Client: The site has a glycine in a loop, with helices around it. The target is the anti-sigma F factor antagonist from Bacillota: MELTANITGNILICRVKGELDHHTAEEFRTFVDYNMENNPVKHLLLDLTHLSFMDSSGIGALIGRYKKVSSTGGRVMVVNENKQVSRVFEVSGIYEIIKSYSSISKAINDI
My starting nanobody, numbered sequentially rather than by an antibody scheme, is: QVQLQESGGGLVQAGGSLRLSCAASGNTRRLKAIGWYRQAPGKEREFVAAIFGNIYTDYADSVKGRFTISRDNAKNTVYLQMNSLKPEDTAVYYCASLNKDYWGQGTQVTVSS

Consultant: That is the target's Gly93. All structures and outcomes here are model predictions, untested by experiment. Initially, the binder's CDR1 lies against Val91, Gly93 and Glu96, while its CDR2 meets Ile59, Gly60, Ile63, Lys67, Ser92, Ile94 and Ile97. Each trial mutates the incumbent, the best design so far.

Client: Does N99D, in CDR3, make a better binder?

Consultant: No, a poorer one is predicted. Both Asn and Asp only graze the target's Glu96 and Ile97, and the binder's Phe52 loses contact with Ile94. The added negative charge may be unwelcome near Glu96.

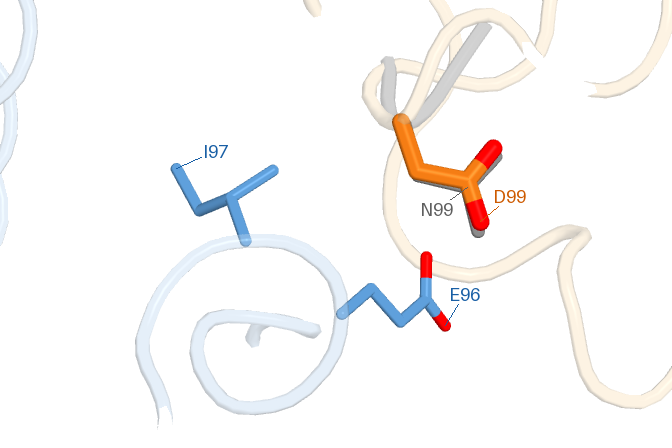
N99D beside Glu96 and Ile97, with the old side chain gray, the new orange and target residues blue. The close-ups each come from a single predicted structure, whose polar contacts are dashed; the description keeps to bonds found in a majority of the models.

Client: Does R30K, in CDR1, gain or lose affinity?

Consultant: Neither; predicted affinity is about conserved. Lys, like Arg, brushes the target's Glu96 and keeps a positive charge nearby. The incumbent stays.

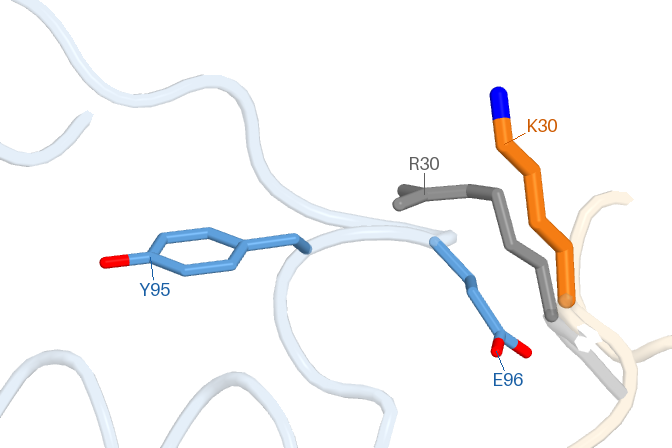
R30K with the target's Tyr95 and Glu96.

Client: Should I prioritize N99P?

Consultant: No, predicted binding falls sharply. Asn99 only skims the target's Glu96 and Ile97, yet with proline no reliable complex emerges. Its ring may force an unsuitable shape on CDR3.

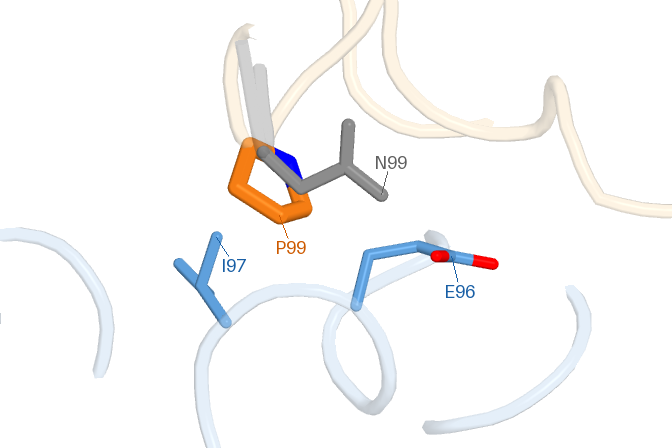
N99P with the target's Glu96 and Ile97.

Client: How does G53D, in CDR2, alter the interaction?

Consultant: The modelled interaction is greatly diminished. Gly53 forms a backbone-to-backbone hydrogen bond with the target's Ser92, whereas the Asp variant finds no convincing placement. So close an approach may leave no room for a side chain.

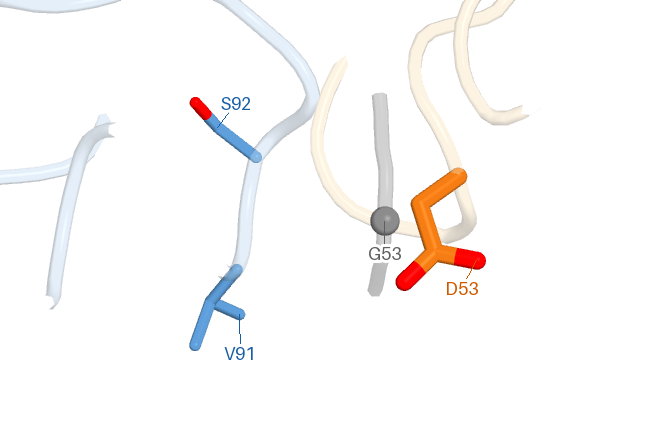
G53D with the target's Val91 and Ser92.

Client: Is binding worse or better with I55S, in CDR2?

Consultant: Much worse, by prediction. Ile55 rests against the target's Ser92; with serine, the binding arrangement becomes uncertain. A small polar group probably cannot replace that nonpolar packing.

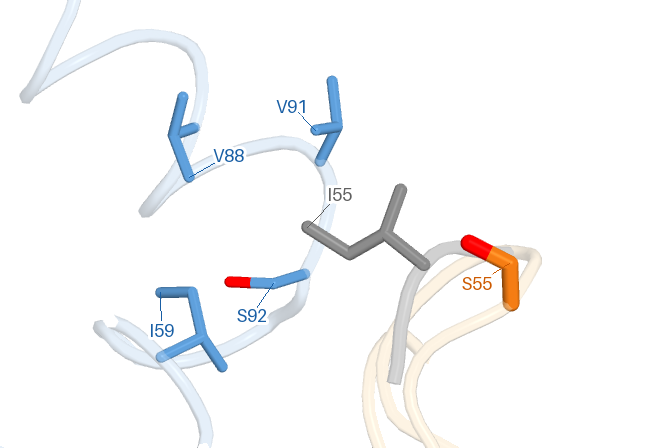
I55S laid onto the earlier design's pose, with the target's Ile59, Val88, Val91 and Ser92.

Client: How would R30S fare?

Consultant: Likely worse than the incumbent. Serine still grazes the target's Glu96, but the binder's Lys32 shifts from Val91 to Gly93, and its Phe52 leaves Ile94. Since Lys is tolerated at position 30, a long, positive side chain seems useful there.

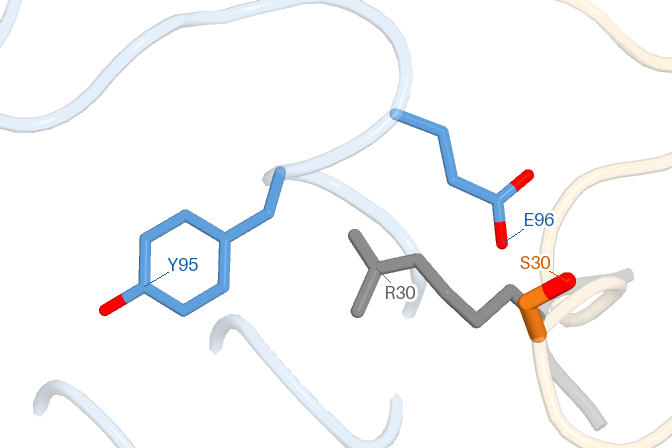
R30S with the target's Tyr95 and Glu96.

Client: Does G53I make a better binder?

Consultant: No, a far poorer one is predicted. Glycine's backbone bond to the target's Ser92 gives way to no dependable complex. Isoleucine is uncharged, so Asp's charge alone is unlikely to be the problem at this position.

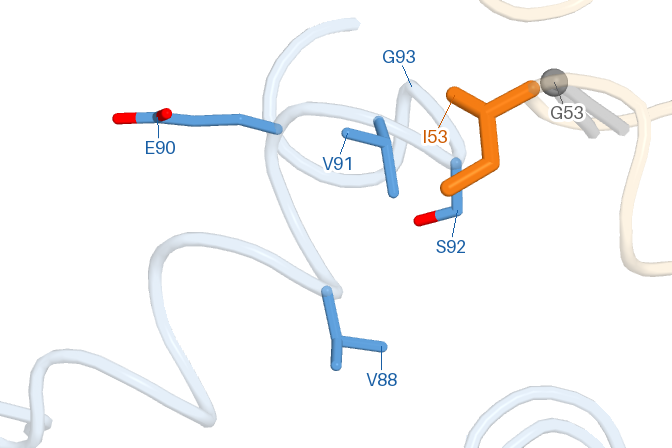
G53I laid onto the earlier design's pose, with the target's Val88, Glu90, Val91, Ser92 and Gly93.

Client: Does G53L gain or lose affinity?

Consultant: It loses much of its predicted affinity. Leucine branches farther from the backbone than isoleucine, yet again no credible arrangement replaces the one bonded to the target's Ser92. Glycine's tiny size or backbone freedom appears necessary.

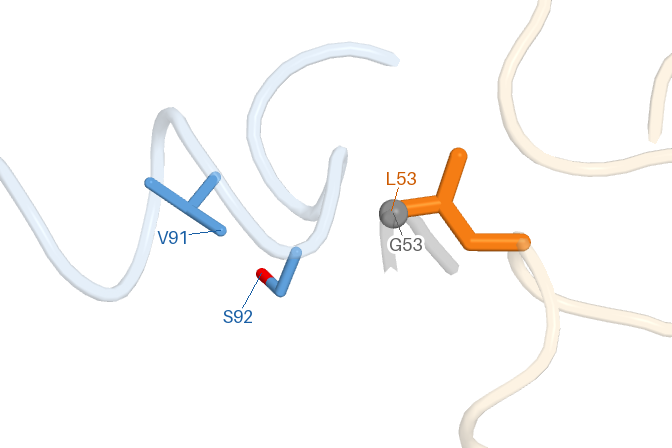
G53L with the target's Val91 and Ser92.

Client: Should I prioritize F52Y, in CDR2?

Consultant: Yes, predicted binding rises, making this the incumbent. Phe52 touches the target's Ile63, Ser92, Ile94 and Ile97; tyrosine keeps only Ile63 and Ser92. Its hydroxyl may suit a partly polar setting, but the contacts do not explain the gain.

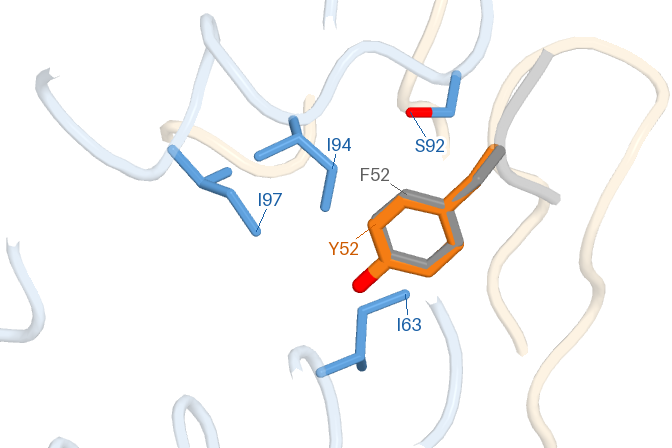
F52Y with the target's Ile63, Ser92, Ile94 and Ile97.

Client: How does Y56L, in CDR2, alter the interaction?

Consultant: It is strongly diminished in the model. Tyr56 covers the target's Ile59, Gly60 and Ile63, while leucine reaches only Ile59. A flat ring probably fits the patch of helix that Gly60, lacking a side chain, leaves open.

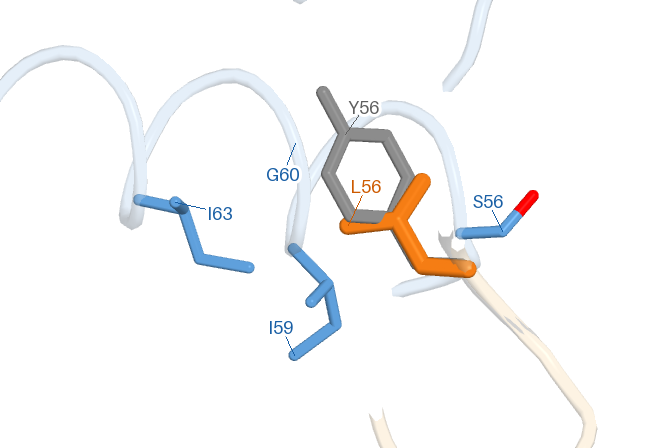
Y56L with the target's Ser56, Ile59, Gly60 and Ile63.

Client: Is binding worse or better with I55V?

Consultant: Neither; computed binding is about unchanged, so Ile stays. Valine keeps the contact with the target's Ser92 and adds Ser56 and Ile59, without evident benefit. Given the serine result, a branched nonpolar side chain seems to be what counts.

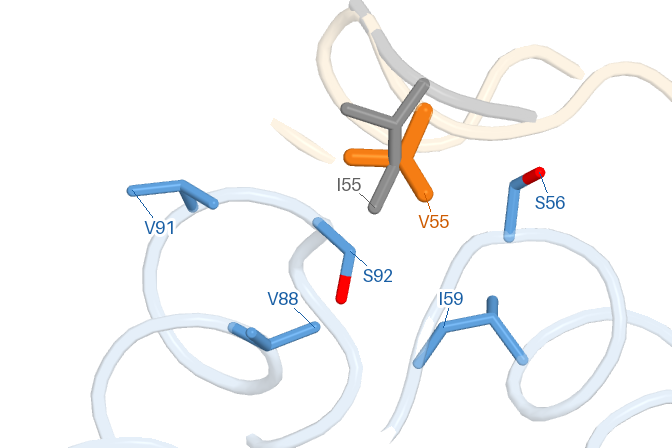
I55V with the target's Ser56, Ile59, Val88, Val91 and Ser92.

Client: How would L98M, in CDR3, fare?

Consultant: Likely better than the incumbent, which it replaces, keeping Tyr52. Both Leu and Met make only glancing contact with the target's Ile97. Flexible methionine might settle more comfortably, though the contacts reveal no cause.

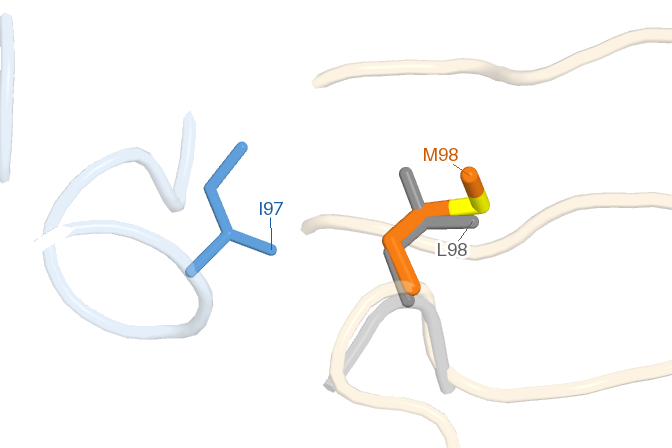
L98M with the target's Ile97.

Client: Does reverting with Y52F make a better binder?

Consultant: No, a poorer one is predicted. Phenylalanine keeps the target's Ile63 and Ser92 and regains Ile97, while the binder's Ile55 picks up Ser56. Tyrosine is thus preferred with Met98 too, despite touching less of the target.

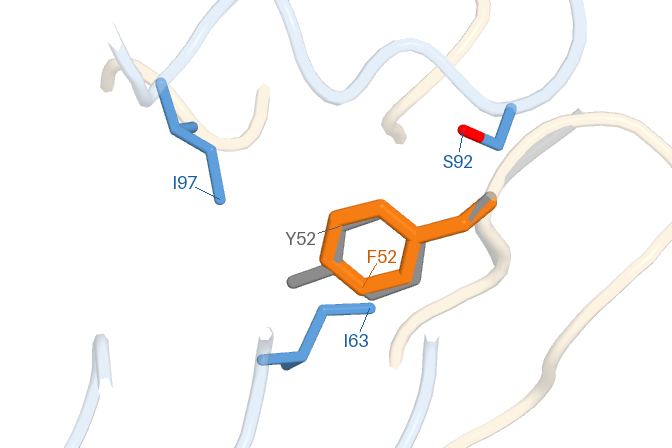
Y52F with the target's Ile63, Ser92 and Ile97.

Client: Does Y56G gain or lose affinity?

Consultant: A large loss is predicted. Tyrosine's packing on the target's Ile59, Gly60 and Ile63 disappears, and glycine makes no lasting contact. As with leucine, the missing ring is the likely cause.

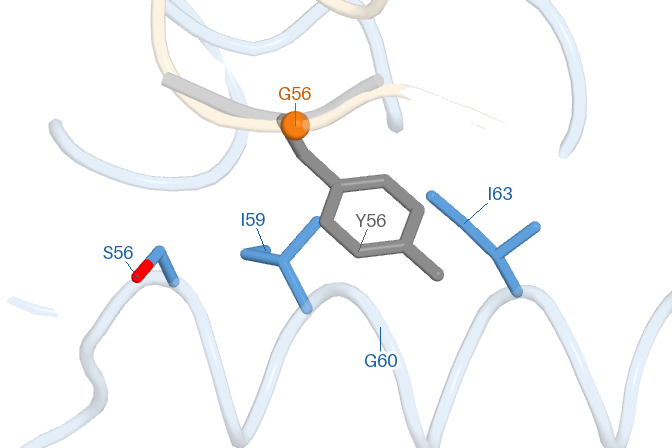
Y56G with the target's Ser56, Ile59, Gly60 and Ile63.

Client: Should I prioritize I34M, in CDR1?

Consultant: Yes, binding is expected to rise, and it joins Tyr52 and Met98 in the incumbent. Neither Ile nor Met consistently touches the target, so contacts cannot explain this. Position 34 usually faces a nanobody's core, where methionine might support CDR1 differently.

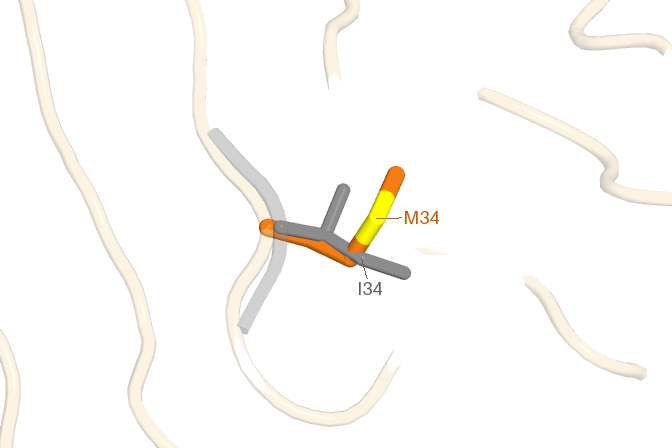
I34M, with no target residue close enough to be drawn.

Client: How does A33L, in CDR1, alter the interaction?

Consultant: The predicted interaction is severely diminished. Ala33 sits against the target's Gly93 and makes a backbone hydrogen bond to Glu96; with leucine, no trustworthy complex appears. Its bulk probably prevents that close fit.

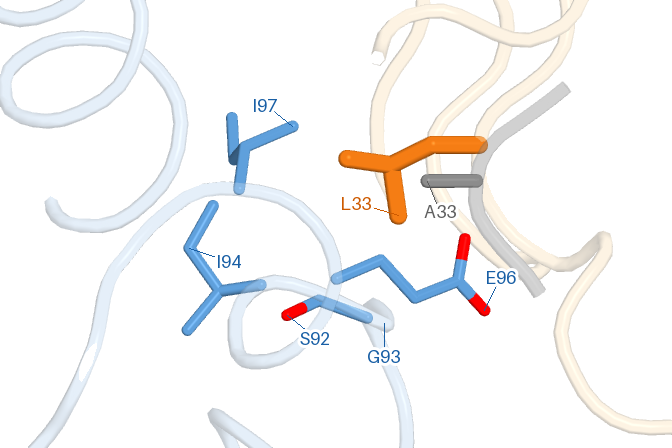
A33L with the target's Ser92, Gly93, Ile94, Glu96 and Ile97.

Client: Which design is best overall?

Consultant: The one carrying I34M, F52Y and L98M, predicted to bind far better than the start, with a confidently modelled interface: QVQLQESGGGLVQAGGSLRLSCAASGNTRRLKAMGWYRQAPGKEREFVAAIYGNIYTDYADSVKGRFTISRDNAKNTVYLQMNSLKPEDTAVYYCASMNKDYWGQGTQVTVSS

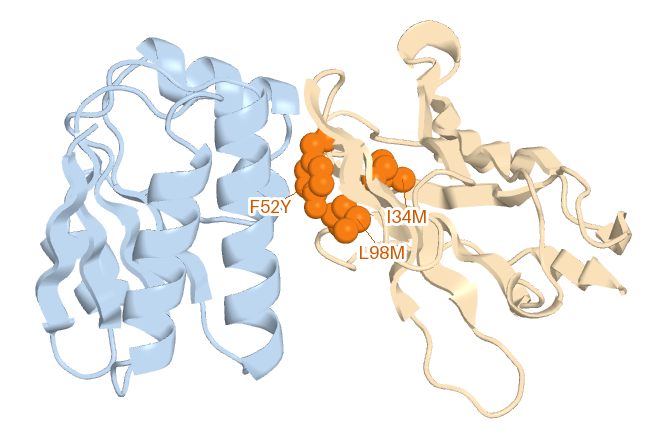
The whole final complex, target pale blue and binder pale orange, with side chains that differ from the start as orange spheres.

Client: What does this target want from a binder?

Consultant: The predictions favor a close backbone fit around its Gly93 loop. The binder's Gly53 hydrogen-bonds to Ser92, and its Ala33 lies on Gly93, so both should stay small. In the final model, the binder's Leu31, Lys32 and Ala33 all make backbone hydrogen bonds to Glu96, while Lys32 also rests on Val91 and Arg30 on Glu96.

Along the neighboring helix, they favor binder aromatics: Tyr56 across Ile59, Gly60 and Ile63, and Tyr52, rather than Phe, against Ile63 and Ser92. The binder's Asp58 forms a salt bridge with Lys67, though no trial probes its importance. Binder position 55 suits Ile or Val, position 30 suits Arg or Lys, and methionine is preferred at 34 and 98 for reasons the contacts leave open.

In the binder, the predictions argue against bulk at 33 or 53, losing the ring at 56, serine at 30 or 55, and Asp or Pro at 99.